Scientist: The target is a DUF1492 domain-containing protein from Bacilli.

Target sequence: MEAKEYLKQTDGLQHHIDLLKIEVEQLQLQSQSVQGVEYGERISSPNRNTEAPFVRCLLRKQAVEEQIKREEEYLSSLKLDISDAIDKLDSVDERILLRARYINSSSWDEIANQLNYSLRSTHRIHAQALQHFVIPK

Starting binder: SLLEEYKNKPDFKKLFKKAKKDIKDSWDEAIKYLKKQGKGGLSKKELYEEVYDLVDDKVEKYTKKLAGGNPELFEQVVNEFVDFLLKL

Colleague: Every structure and outcome here is a computed estimate, not a measurement.

Scientist: The first candidate is P71E, in binder helix 4, where the proline makes no steady contact with the target. What happens?

Colleague: Predicted affinity rises, so this becomes the reference, the best design so far and the basis for the next replacement. The glutamate hydrogen-bonds to target Q131 and H132, apparently reaching polar partners that proline cannot.

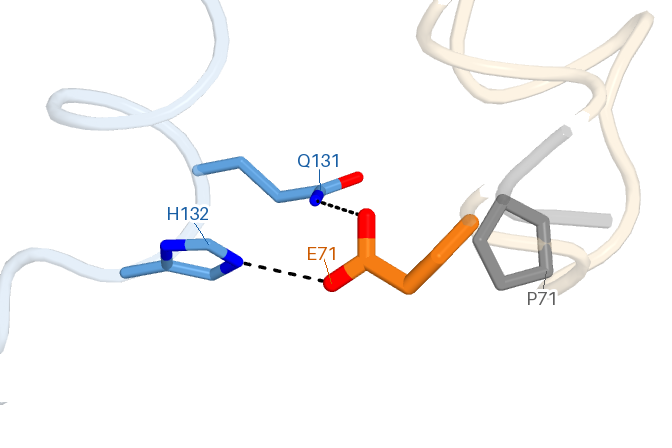
P71E beside target Q131 and H132, with the old side chain gray, the new one orange and target residues blue. Here and below, any dashes link polar atoms that lie close in one sampled model; the text goes by what most predictions agree on, which may be fewer bonds.

Scientist: Binder D83 rests against target R120 and forms a salt bridge with it. What about D83T?

Colleague: Predicted affinity holds level, and the reference stays. Threonine only grazes R120, which suggests that this salt bridge is dispensable.

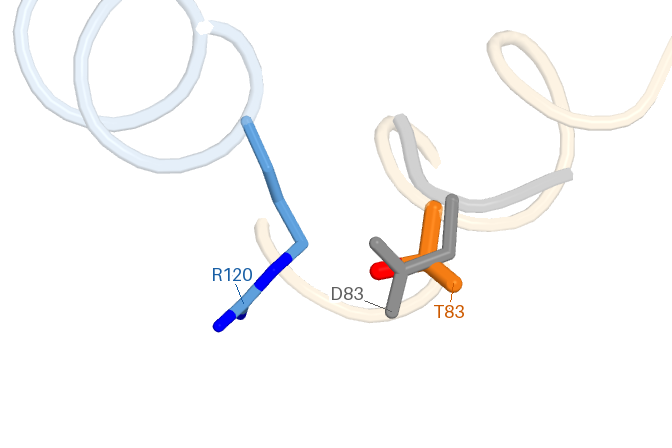
D83T beside target R120.

Scientist: F74Q replaces a ring that lies against target A127, Q128 and Q131. How does it fare?

Colleague: Predicted affinity falls sharply, so F74 stays. The candidate cannot be placed reliably on the target, leaving its contacts unknown. A flexible, polar amide is probably a poor substitute for a broad hydrophobic ring.

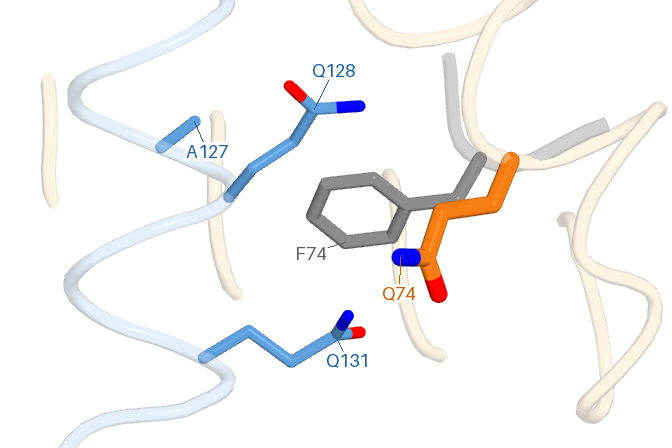
F74Q overlaid on the reference's pose, with target A127, Q128 and Q131.

Scientist: One helical turn along, binder V78 touches target R124. What does V78H do?

Colleague: It raises predicted affinity and joins the reference. Histidine contacts target H123, R124 and A127, so its ring may cover this helix better than valine does. The gain comes although binder D56 and F74 lose packing against target K4 and Q128, respectively, and binder E71 loses its hydrogen bond to target H132.

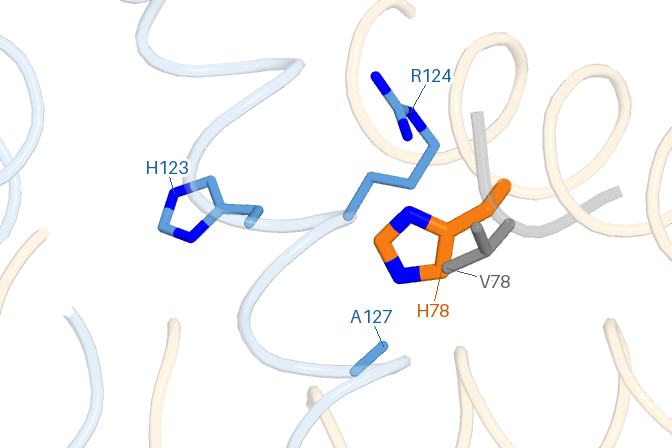
V78H with target H123, R124 and A127.

Scientist: And V82Q, where the valine sits against target R120 and H123?

Colleague: There is a large fall in predicted affinity, and we keep V82. No dependable binding arrangement emerges, but the site plausibly suits a compact nonpolar side chain better than a longer polar one.

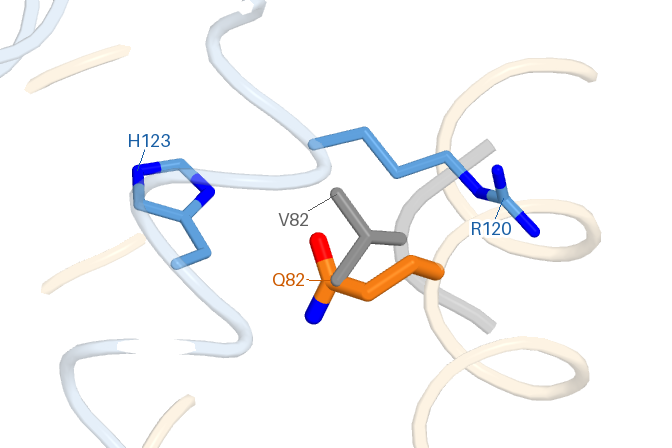
V82Q with target R120 and H123.

Scientist: In binder helix 3, E49 forms a salt bridge with target R101, touches S107 and W108, and hydrogen-bonds to the W108 backbone. What follows from E49S?

Colleague: Predicted affinity falls steeply, so E49 remains. Serine keeps the backbone hydrogen bond but loses the salt bridge and packing, suggesting that glutamate's charge and reach matter. Elsewhere, binder D53 gains a hydrogen bond to target W108, while binder H78 and N79 lose contacts with target R124.

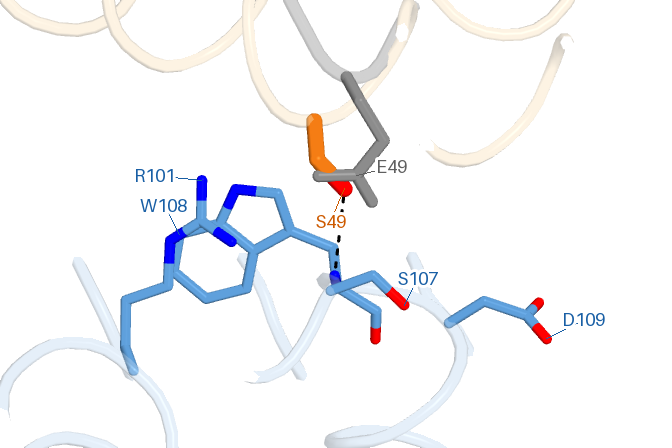
E49S with target R101, S107, W108 and D109.

Scientist: Binder N79 touches target R120 and hydrogen-bonds to R124. How about N79D?

Colleague: Predicted affinity rises, making this the reference. Aspartate lies against both arginines and forms salt bridges with them, though binder H78 loses its packing against R124. Adding negative charge with little change in size likely suits this positive patch.

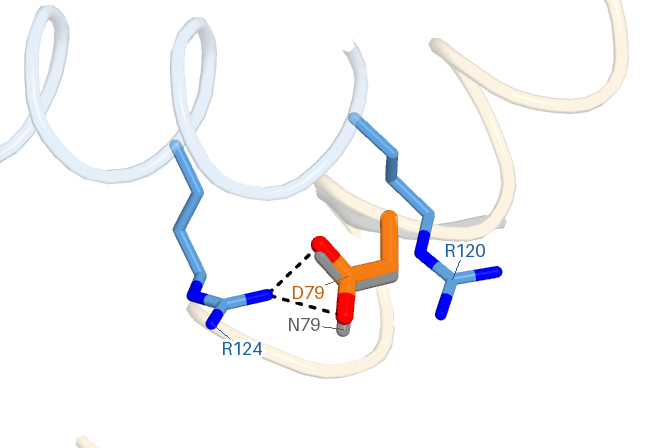
N79D with target R120 and R124.

Scientist: D79E lengthens the side chain that pairs with those two arginines. Does that matter?

Colleague: Predicted affinity falls, and D79 stays. Glutamate makes the same kinds of contact with both, so the contacts do not explain the result. Its extra flexibility may carry a cost.

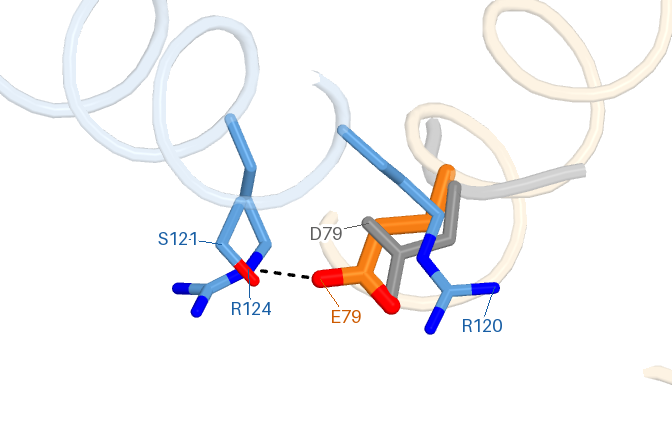
D79E with target R120, S121 and R124.

Scientist: Binder Y52 nestles against target W108 and H123. What happens with Y52L?

Colleague: Predicted affinity falls a long way, so the reference keeps tyrosine. Leucine still touches H123 but loses W108, while binder K64 picks up contact with target Q131. Tyrosine's larger ring seems better able to span the two target rings.

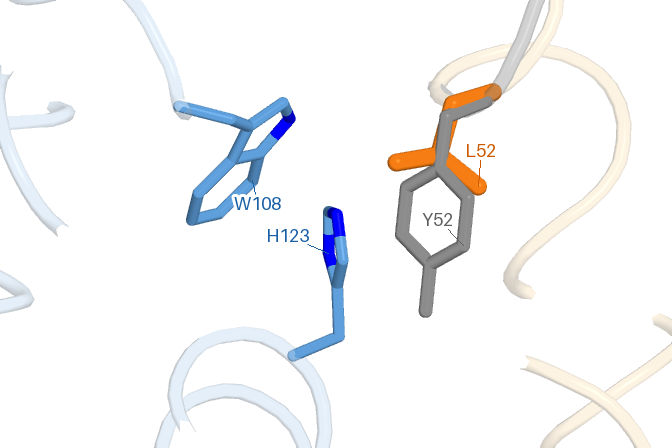
Y52L with target W108 and H123.

Scientist: What about D57Y, where the aspartate has a salt bridge to target K4?

Colleague: Predicted affinity is essentially unchanged, as is the reference. Tyrosine finds no lasting partner. Binder D53 gains salt bridges to target K4 and K8, and binder K64 touches target Q131, which may offset the loss.

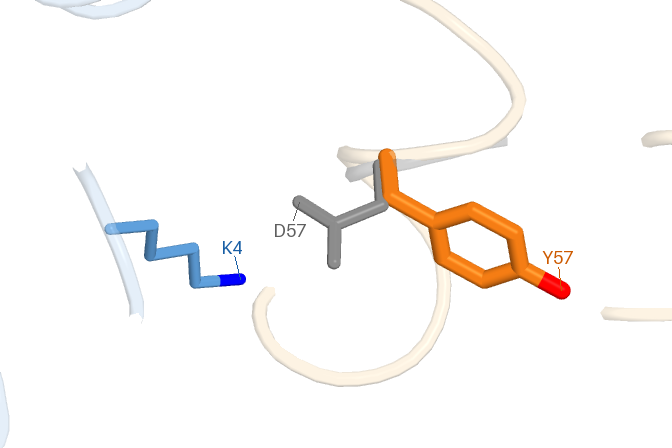
D57Y beside target K4.

Scientist: Binder E75 leans on target R124 and hydrogen-bonds to Q128. What does E75G do?

Colleague: Predicted affinity rises, and the replacement is carried forward. Glycine hardly reaches either residue, but its neighbors recover contacts: binder E71 with target H132, binder F74 with target Q128, and binder H78 with target R124. Binder D53 loses a backbone hydrogen bond with target K4. Although glycine usually destabilizes helices, removing this side chain may let the surrounding ones settle closer.

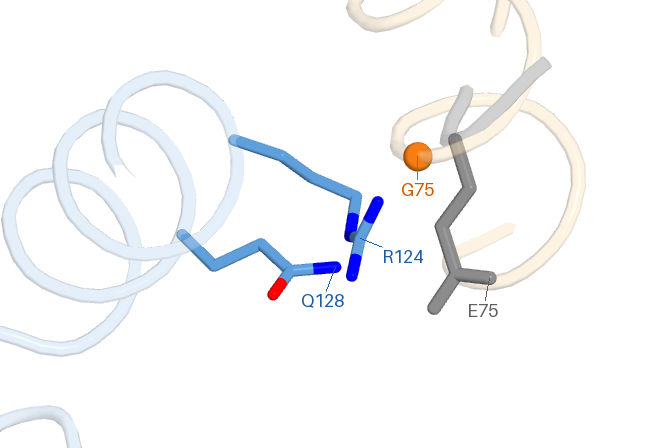
E75G with target R124 and Q128.

Scientist: Back at binder Y52, still against target W108 and H123, how does Y52T fare?

Colleague: It lowers predicted affinity and is set aside. Threonine only brushes W108, and binder D53 loses its hydrogen bond to that tryptophan. As with leucine, the likely problem is too little surface to engage both target rings.

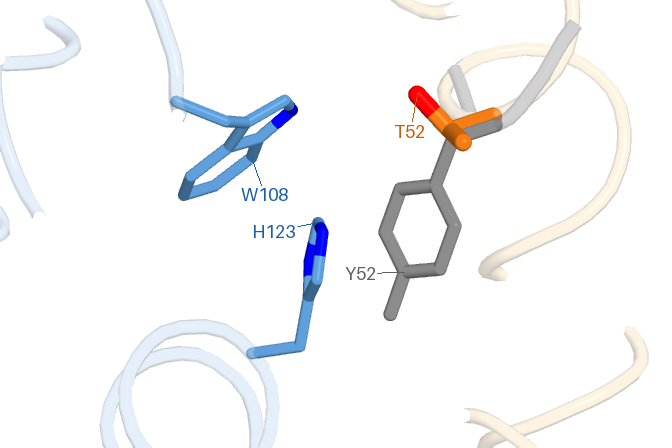
Y52T with target W108 and H123.

Scientist: D83N removes the charge from the aspartate that touches and pairs with target R120. What is the effect?

Colleague: Predicted affinity barely moves, so the reference stands. Asparagine stays against R120 without a salt bridge. Together with the threonine result, this suggests that charge matters little at binder position 83.

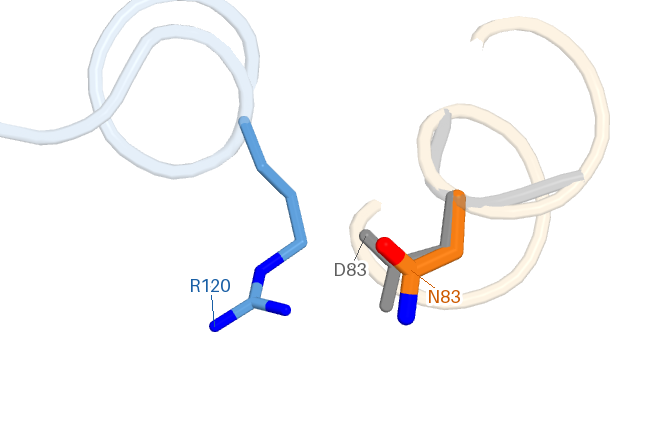
D83N beside target R120.

Scientist: And F74E, with the ring currently against target A127, Q128 and Q131?

Colleague: The fall in predicted affinity is large, and F74 is retained. Glutamate makes no steady contact. Binder E71 loses its hydrogen bond to target H132, and binder D79 its packing against target R124, amid other gains and losses. Both polar replacements at position 74 point to a need for hydrophobic packing.

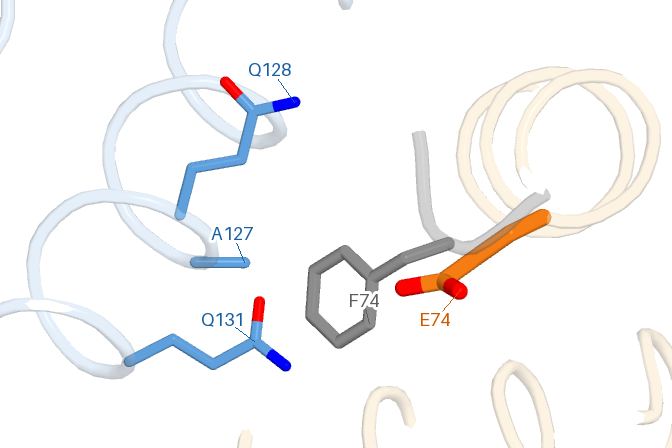
F74E with target A127, Q128 and Q131.

Scientist: Binder D79 now touches target R120 and R124, with a salt bridge to the latter. What about D79Q?

Colleague: Predicted affinity falls, leaving the reference as it is. Glutamine touches both arginines but offers R124 a hydrogen bond in place of the salt bridge, while binder D53 regains its backbone hydrogen bond with target K4. Since aspartate outranks asparagine, glutamate and glutamine, both short length and negative charge appear to count.

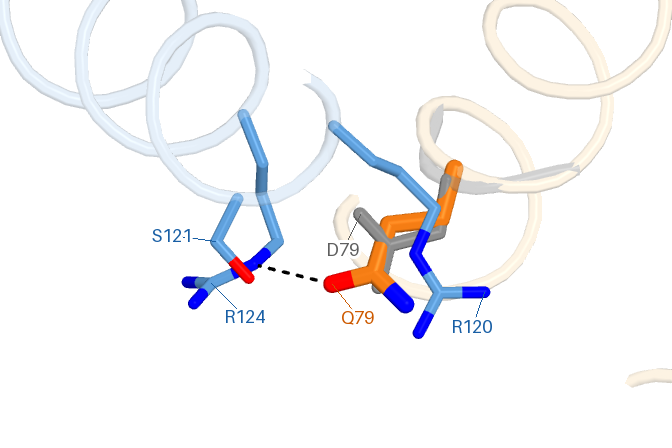
D79Q with target R120, S121 and R124.

Scientist: Binder H78 lies across target H123, R124 and A127. What comes of H78E?

Colleague: Predicted affinity falls heavily, so histidine stays. The modelled complex is too uncertain to read contacts from. Even with an arginine nearby, this position may depend on packing that a carboxylate supplies poorly.

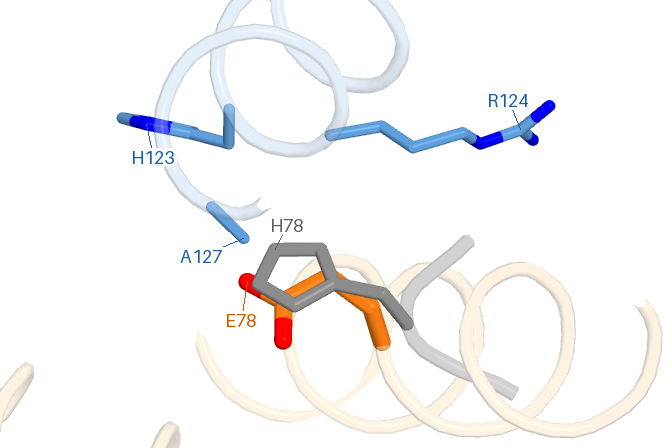
H78E with target H123, R124 and A127.

Scientist: Binder F84 has no persistent contact with the target. What does F84M change?

Colleague: Predicted affinity stays about the same, and the replacement is not kept. Methionine makes no steady contact either, consistent with a position outside the interface.

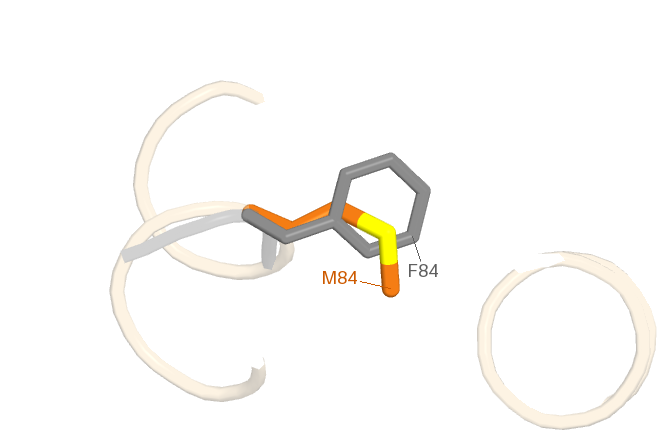
F84M, with no target residue near enough to be drawn.

Scientist: Which candidate is best overall?

Colleague: The one carrying P71E+E75G+V78H+N79D. Its predicted affinity is far above that of the starting binder, and its interface is modelled with confidence.

Final sequence: SLLEEYKNKPDFKKLFKKAKKDIKDSWDEAIKYLKKQGKGGLSKKELYEEVYDLVDDKVEKYTKKLAGGNEELFGQVHDEFVDFLLKL

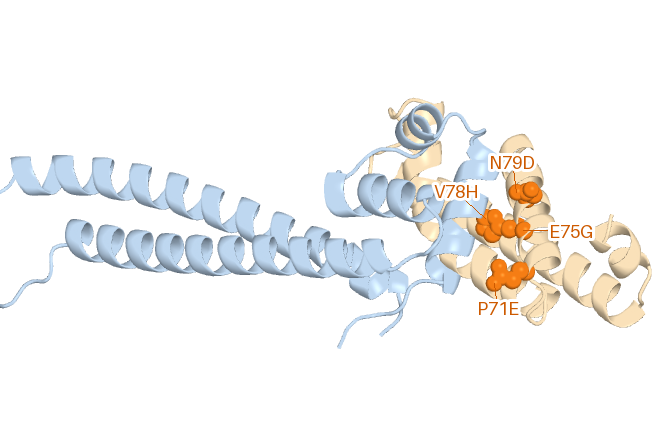
The whole final complex, with the target pale blue, the binder pale orange and side chains that differ from the start as orange spheres.

Scientist: So what does this target want from a binder?

Colleague: On binder helix 3, the predictions favor a long acidic side chain at 49, reaching target R101 and the W108 backbone, and an aromatic ring at 52, spanning target W108 and H123.

On binder helix 4, they favor a hydrophobic ring at 74, histidine at 78 and a compact nonpolar residue at 82, together lining the target helix from R120 to Q131. Around these, they prefer glutamate at 71 near target H132, a short acid at 79 beside target R120 and R124, and glycine over glutamate at 75, perhaps to leave room.

Binder positions 57, 83 and 84 tolerate the replacements tried. The predictions argue against smaller side chains at 49 or 52, glutamine at 74 or 82, glutamate at 74 or 78, and longer or neutral residues at 79. Negative charge seems to help where it fits, but not at the expense of close packing.